# Shaping a nanobody against a Rozella phosphopantetheinyl transferase

The target is a 4'-phosphopantetheinyl transferase superfamily domain-containing protein from Rozella allomycis, and the sequence used here may be a single domain of it. The binder is a nanobody of 113 residues.

Target sequence: MNLKPIMKIPVTEGLVDLAMLLGIGTDLLCLRRFFDICQRRGADRVARKILSEREFAEYLKKGKDGWRYLASRFSVKEAAYKAMYPDKILELKMVSYVIGSAKPQIFVKGINNIYRFHASVSHDADMLSSFVVVEKDTTNDVQ

Starting nanobody: QVQLQESGGGLVQPGGSLRLSCAASGTTSPLQLVGWYRQAPGKERELVASIFVDGNTFYAESVEGRFTISRDNVKNTLYLQMNSLKPEDTAMYYCRDFETDSWGQGTQVTVSS

Here is the predicted structure of the unmutated complex.
């Protein structure tokens, strides 16, 4: 096998002292089934149940791709929920998943000064998968 | 508590420019997600632009290409550069901290000849 390593991890671990891993969550979503739900119920109605205000503003710009936007956000939020359960029960509208020029970002209203979320999304054929890792900022544990 | 104060509004002719500022106080940390909303008479308040602490931005379609949001994390200040202003941009402009749902008092922007 001629695969090269994708990532090289340093042997020194001193820099991980500032955060503690609290959880991981995954979600697997069938895109065809999700599309059918959006068609039956109306994409805007689904969006209003799932999306934060920040995300809904972005959704309105997606046009015919709106259902794909919804699918990815729903899957990420399911993964985020699983990553935090049972320490905190996340509500869908508290979460914003934003893709920018840098890394994707998760913002969760009310707890961003305590927890840091990392997400990755992949899809192949009709399946979309999401992974979320949650860290707690140890500087907030003082006191 | 986070306290927000807008400034920089005014009367301007179509095609003109204004720069809005929003100073944040009551916190020592940079705000994680902040943005500008606007509300025209008789209309609902709408999100105009937002920016994350790392600089990732969002713009409403109606202002994209004409408005630029920015922030200074040292001064804890949010900016909105508004170019090519149109009468439709006339509104009260508010800054918001999404983390705490804190709002400023607003600054009026009026675009008319």
């Amino acid at each position: 096998m001629n695969l090269k390593p994708i990532m090289k991890i340093p042997v020194t671990e001193g820099l991980v002292d500032l955060a503690m891993l609290l959880g991981i969550g995954t979600d697997l979503l069938c895109l065809r089934r999700f599309f059918d739900i959006c068609q039956r119920r109306g994409a805007d109605r689904v969006a209003r149940k799932i999306l934060s205000e920040r995300e809904f503003a972005e959704y309105l710009k997606k046009g015919k791709d709106g259902w794909r936007y919804l699918a990815s956000r729903f899957s990420v939020k399911e993964a985020a929920y699983k990553a935090m359960y049972p320490d905190k029960i996340l509500e869908l509208k508290m979460v914003s998943y934003v893709i920018g020029s840098a890394k994707p970002q998760i913002f969760v209203k009310g707890i961003n000064n305590i927890y840091r979320f990392h997400a990755s999304v992949s899809h192949d054929a009709d399946m979309l998968s999401s992974f979320v890792v949650v860290e707690k900022d140890t500087t907030n544990d003082v006191q | 508590q986070v306290q927000l104060q807008e400034s920089g509004g005014g009367l301007v002719q179509p095609g003109g420019s204004l720069r809005l500022s929003c100073a944040a106080s009551g916190t020592t940390s940079p705000l994680q997600l902040v943005g500008w909303y606007r509300q025209a008479p008789g209309k609902e308040r709408e999100l105009v632009a937002s920016i994350f602490v790392d600089g990732n931005t969002f713009y409403a379609e109606s202002v994209e290409g004409r408005f630029t949001i920015s922030r200074d994390n040292v001064k804890n200040t949010l900016y909105l550069q508004m170019n090519s202003l149109k009468p439709e941009d006339t509104a009260m402009y508010y800054c918001r901290d999404f983390e705490t749902d804190s709002w400023g008092q607003g600054t009026q922007v009026t675009v008319s000849s």

The site combines a helix, carrying target Glu53, Arg54, Ala57, Glu58 and Lys61, with the strands and loops that run onward from target Val98. At the start, the nanobody's framework and part of CDR2 face the helix, while all three CDRs meet around target Phe107.

All structures here are predicted, and every verdict on binding is computed from them rather than measured. Residues are numbered sequentially along each chain, with no antibody numbering scheme. Each variant is built on the best design so far and compared with it.

1. E99T, in CDR3, is predicted to be severely damaging. Binder Glu99 hydrogen bonds to the backbone of target Gly110 and Ile111 and to Asn112, and it rests against Gly110. With threonine, the nanobody has no reliable placement on the target. The shorter, uncharged side chain probably cannot replace those bonds, on which the starting design seems to depend.

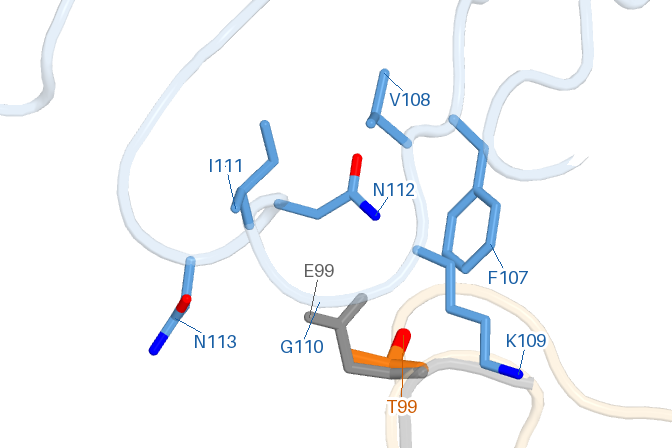
E99T near target Gly110, Ile111 and Asn112, laid onto the earlier design's pose, with the old side chain in gray, the new one in orange and target residues in blue. Dashes in these pictures mark polar contacts in a single prediction; a bond that most other predictions lack is treated as absent in the text.

2. S29R, in CDR1, leaves the modelled interface about the same. Binder Ser29 has no steady partner, whereas the longer arginine reaches target Asn140. That contact appears to add little, and the design keeps serine.

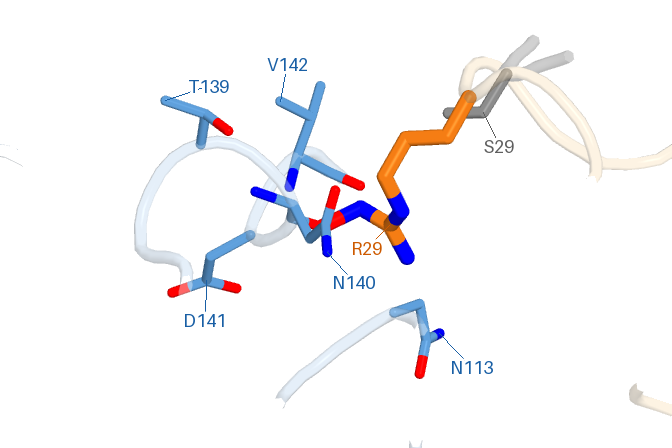
S29R with target Asn113, Asn140 and Asp141.

3. With F58Q, in CDR2, the modelled interface deteriorates sharply. Binder Phe58 lies along the target helix against Arg54, Ala57, Glu58 and Lys61, and the glutamine variant yields no trustworthy pose. Although three of those partners are charged, their side chains have hydrocarbon stems that a ring can cover. A flexible, polar amide is probably a poor substitute.

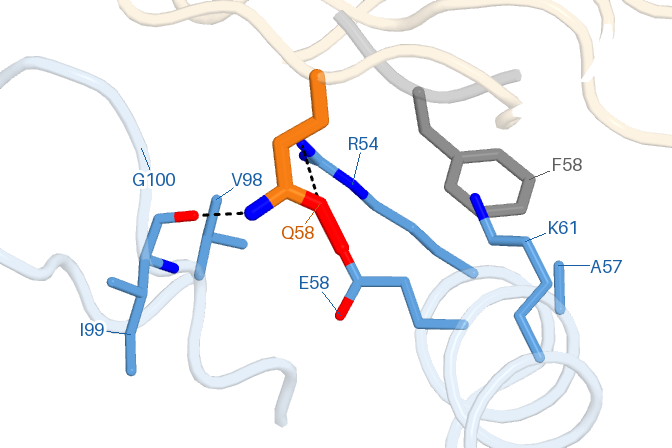
F58Q beside target Arg54, Ala57, Glu58 and Lys61.

4. F58W is predicted to be damaging too, though less severely. Tryptophan keeps an aromatic surface where phenylalanine meets the helix, yet the nanobody's position is again uncertain. Aromatic character alone does not seem sufficient, and the larger double ring may fit the space poorly. Phe58 stays.

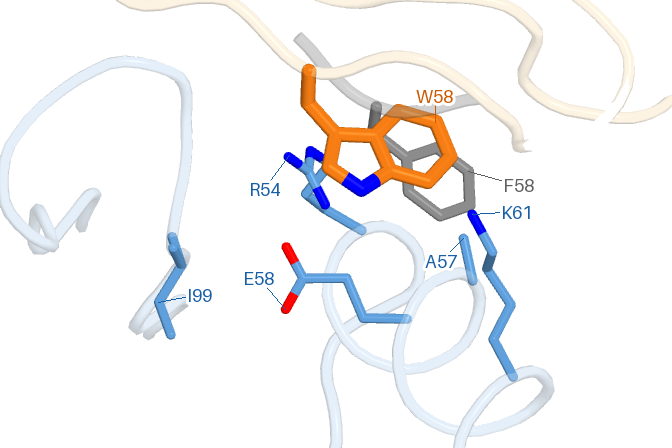
F58W beside target Arg54, Ala57, Glu58 and Lys61.

5. Y59E, next door in CDR2, is predicted to be tolerated, with no real change. Binder residue 59 hydrogen bonds to target Lys61 through its backbone both before and after the mutation. That likely explains why such different side chains are interchangeable here. With nothing gained, tyrosine is retained.

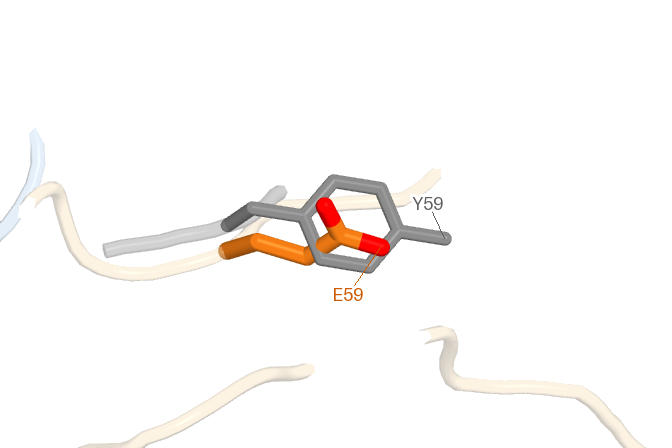
Y59E, with no target residue close enough to be drawn.

6. The modelled interface improves with D54G, in CDR2. Binder Asp54 hydrogen bonds to target Gln105, which glycine only grazes. New packing appears elsewhere, however: binder Gln32 meets target Asn112, binder Leu33 meets target Arg54, and binder Asn56 meets target Val98. Removing the aspartate may let the loops settle more closely, which would outweigh the lost bond. This becomes the best design so far.

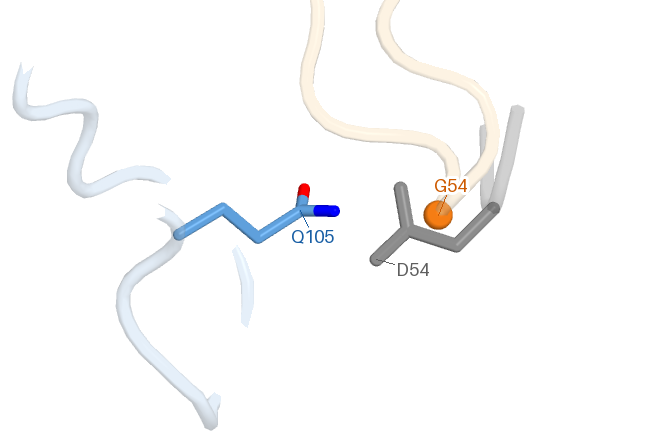
D54G next to target Gln105.

7. S29R in CDR1, together with F52S and G54N in CDR2, is predicted to be advantageous. Binder Arg29 now lies against target Asn113 and hydrogen bonds to its backbone. Binder Ser52 gives up the phenylalanine's packing on target Val98, Gln105 and Phe107 and forms a hydrogen bond to Gln105. Binder Asn54, in place of a glycine that made little contact, touches target Ala102 and bonds to the backbone of Lys103.

Unmutated residues adjust as well. Binder Asn56 trades its bond to target Gln105 for packing on Ile99 and a bond to the backbone of Gly100. Binder Phe98 gains contact with target Arg54, while binder Glu99 loses its bonds to the backbone of target Gly110 and Ile111. Small polar side chains may suit the exposed backbone opposite CDR2, but no single mutation can take the credit. All three are carried forward.

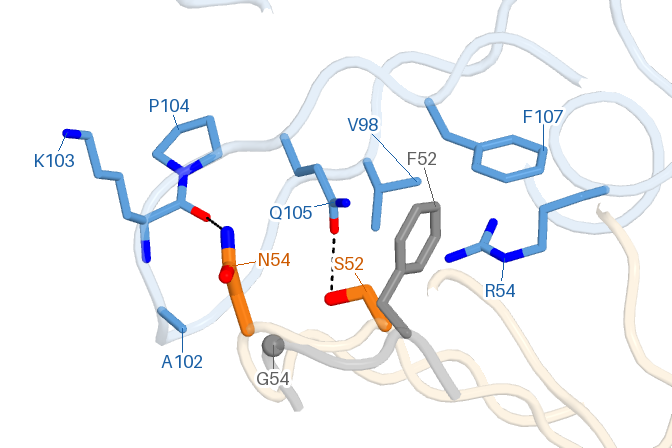
F52S and G54N with target Val98, Ala102, Lys103, Gln105 and Phe107.

8. F58R makes the modelled interface deteriorate badly. The packing of binder Phe58 along the helix gives way to a complex with no dependable pose. Arginine could in principle pair with target Glu58, but it would also bring positive charge near target Arg54 and Lys61. Together with the glutamine and tryptophan results, this suggests a preference for an uncharged ring of phenylalanine's size.

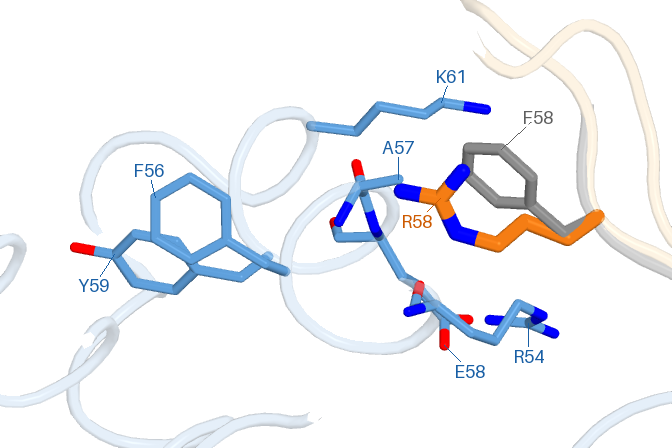
F58R laid onto the earlier design's pose, near target Arg54, Ala57, Glu58 and Lys61.

9. R29F, in CDR1, is predicted to be highly damaging. Binder Arg29 both packs against target Asn113 and bonds to its backbone, whereas phenylalanine, whose side chain cannot donate that bond, touches Asn140 instead. Arginine offered no advantage over serine when it touched Asn140 in variant 2, so its value probably depends on reaching Asn113. It remains in place.

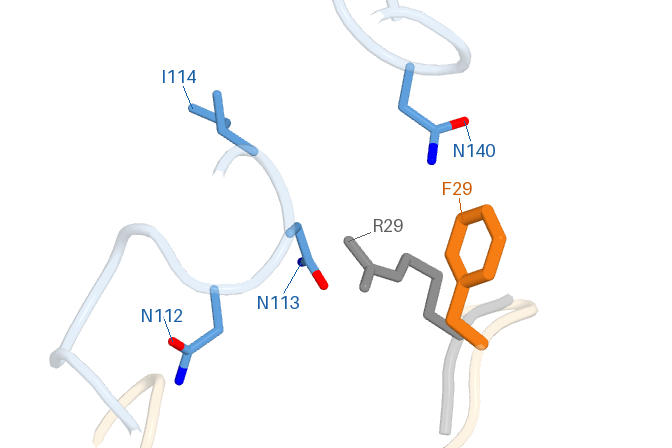
R29F with target Asn112, Asn113 and Asn140.

10. After N56Q, in CDR2, the modelled interface deteriorates greatly. Binder Asn56 nestles against target Val98, Ile99, Gly100 and Ala102 and hydrogen bonds to the backbone all the way from Gly100 to Lys103. Glutamine keeps much of the packing but bonds only to Ala102. The amide group is the same, so the likely problem is that one extra carbon puts it out of register with the loop.

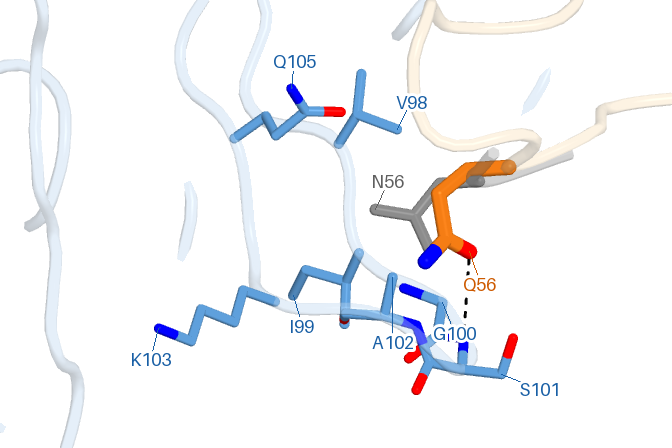
N56Q against target Val98 through Lys103.

11. S50R, in CDR2, is predicted to do heavy damage. Binder Ser50 hydrogen bonds to target Arg54, and the arginine variant has no convincing placement. A small hydroxyl can accept a bond from the target's arginine, whereas a second arginine probably crowds and repels it. Serine is kept.

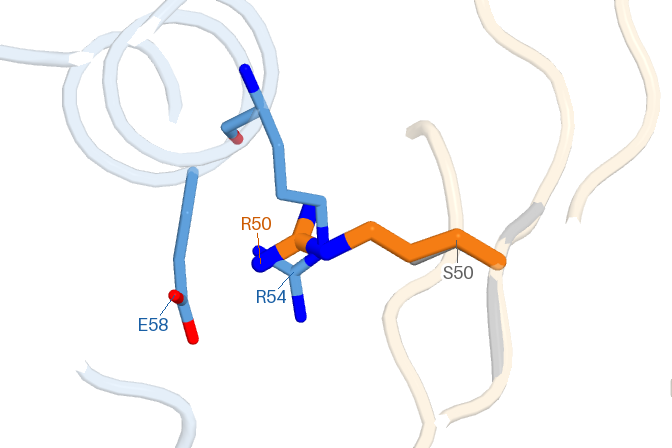
S50R laid onto the earlier design's pose, near target Arg54 and Glu58.

12. E99T, now made in the design from variant 7, improves the modelled interface. Here binder Glu99 only packs against target Phe107 and Asn112, having already lost the bonds it made at the start. Thr99 forms a backbone-to-backbone hydrogen bond with target Gly110. Elsewhere, binder Arg29 adds a bond to target Asn113 and binder Val53 meets target Phe107. In exchange, binder Ser52 loses its bond to target Gln105, and binder Asn56 loses its contact with target Val98 and its bond to Gly100.

This is the same mutation that was predicted to be so damaging in variant 1. A plausible reading is that glutamate matters while it holds the target loop, and that once it lets go, a shorter residue allows the two backbones to meet. Thr99 joins the best design so far.

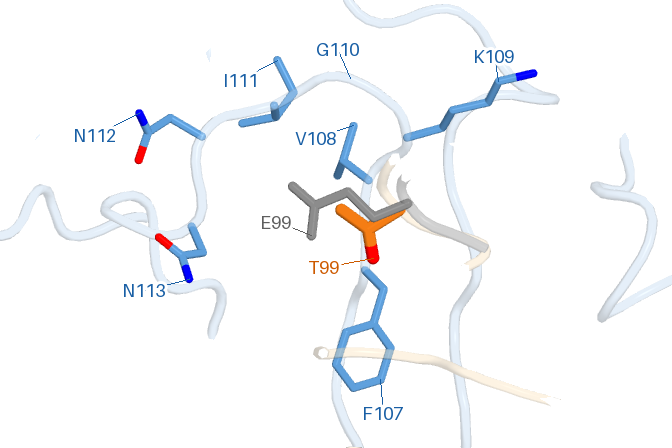
E99T with target Phe107, Gly110, Ile111 and Asn112.

13. The predicted effect of N56R, in CDR2, is severely damaging. Binder Asn56 still packs on target Ile99, Gly100 and Ala102 and bonds to the backbone of Ser101, Ala102 and Lys103. With arginine, the pose can no longer be trusted. As with glutamine, the side chain is probably too long for a loop that asparagine fits closely.

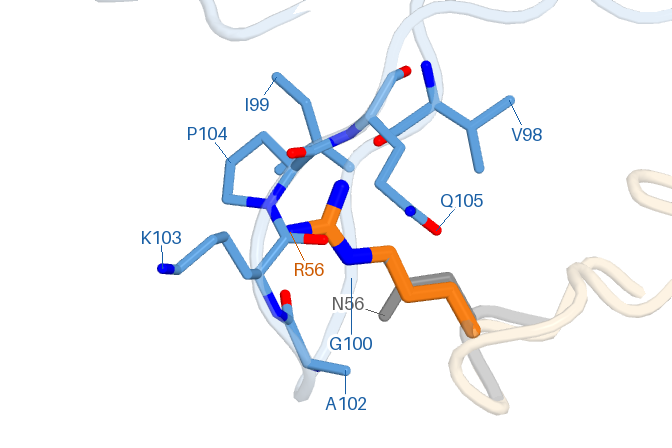
N56R laid onto the earlier design's pose, near target Ile99, Gly100, Ala102 and Lys103.

14. With S52F, N54D and F58Y combined in CDR2, the modelled interface deteriorates steeply. Beforehand, binder Ser52 touches target Phe107, binder Asn54 bonds to target Gln105 and the Lys103 backbone, and binder Phe58 covers the helix. Afterward there is no reliable pose. The first two mutations restore starting residues, which may no longer suit the remodelled interface, and the third adds a hydroxyl to a sensitive ring. The blame cannot be divided among them, and none is kept.

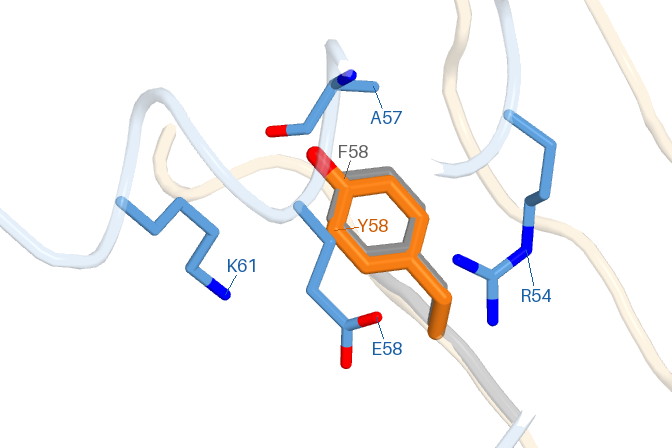
F58Y laid onto the earlier design's pose, near target Arg54, Ala57, Glu58 and Lys61.

15. N54Q, in CDR2, is predicted to be damaging. Glutamine still packs against target Gln105, but it loses the hydrogen bonds that binder Asn54 makes to that residue and to the backbone of target Lys103. As at binder position 56, the shorter amide seems better placed, so asparagine stays.

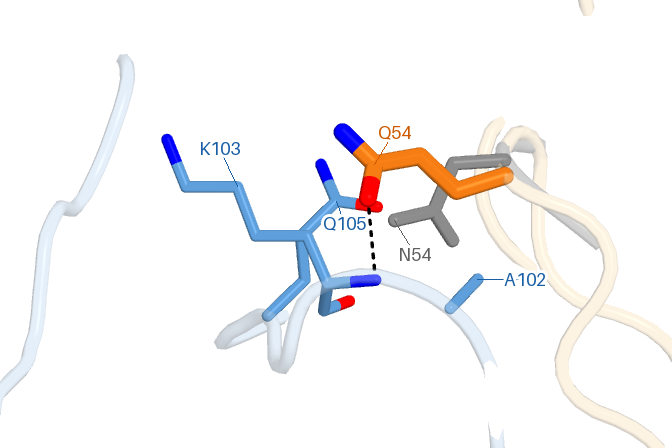
N54Q with target Ala102, Lys103 and Gln105.

16. D101L, in CDR3, causes the modelled interface to deteriorate substantially. Binder Asp101 rests against target Lys109, and leucine touches both Lys109 and Gly110. Binder Arg29 gains a salt bridge with target Asp137 but also comes close to the like charge of target Arg116. Binder Tyr37 gains packing on target Glu53, and binder Val53 loses target Phe107.

These contacts do not clearly explain so large a decline. One possibility is that the negative charge of Asp101 eases the close approach between binder Arg96 and target Lys109, even though its starting salt bridge to the lysine is gone.

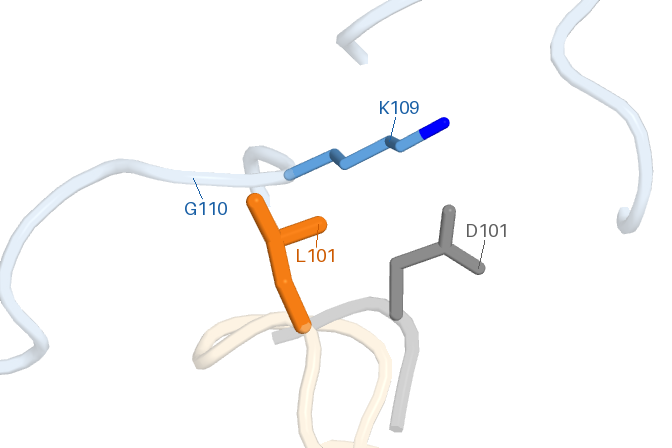
D101L beside target Lys109 and Gly110.

The best design overall is variant 12, which differs from the start by S29R, F52S, D54N and E99T. Its modelled interface is far better than the starting one and is predicted with confidence.

Final nanobody: QVQLQESGGGLVQPGGSLRLSCAASGTTRPLQLVGWYRQAPGKERELVASISVNGNTFYAESVEGRFTISRDNVKNTLYLQMNSLKPEDTAMYYCRDFTTDSWGQGTQVTVSS

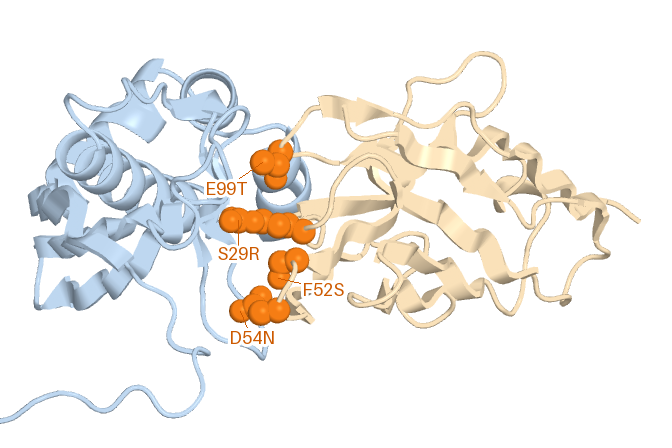
The whole final complex, with the target in pale blue, the binder in pale orange and the side chains that differ from the start as orange spheres.

So what does this target want from a binder? On the helix, the predictions favor phenylalanine at binder position 58 and a small serine at position 50, facing target Arg54. Binder Tyr37 and Arg96 pair with target Glu53, binder Leu47 packs on the helix, and binder Glu64 forms a salt bridge with target Lys61, though none of these four was varied. Binder position 59 works through its backbone and accepts either tyrosine or glutamate.

Along target Ile99 to Gln105, the predictions favor short amides that can bond to exposed backbone, namely binder Asn54 and Asn56. Nearby, binder Gln32, Leu33, Ser52 and Val53 gather around target Phe107, although the serine was never tested alone. Farther along, the models favor binder Arg29 reaching target Asn113 and binder Asp101 beside target Lys109. They prefer threonine at binder position 99 only in the remodelled interface, where glutamate has lost its hydrogen bonds.

The predictions argue against lengthening either asparagine, against arginine at binder positions 50 or 56, and against glutamine, arginine or tryptophan in place of Phe58. They also disfavor swapping binder Arg29 for phenylalanine or Asp101 for leucine. Overall, they favor one well-fitted ring on the helix and polar side chains of the right length along the loops.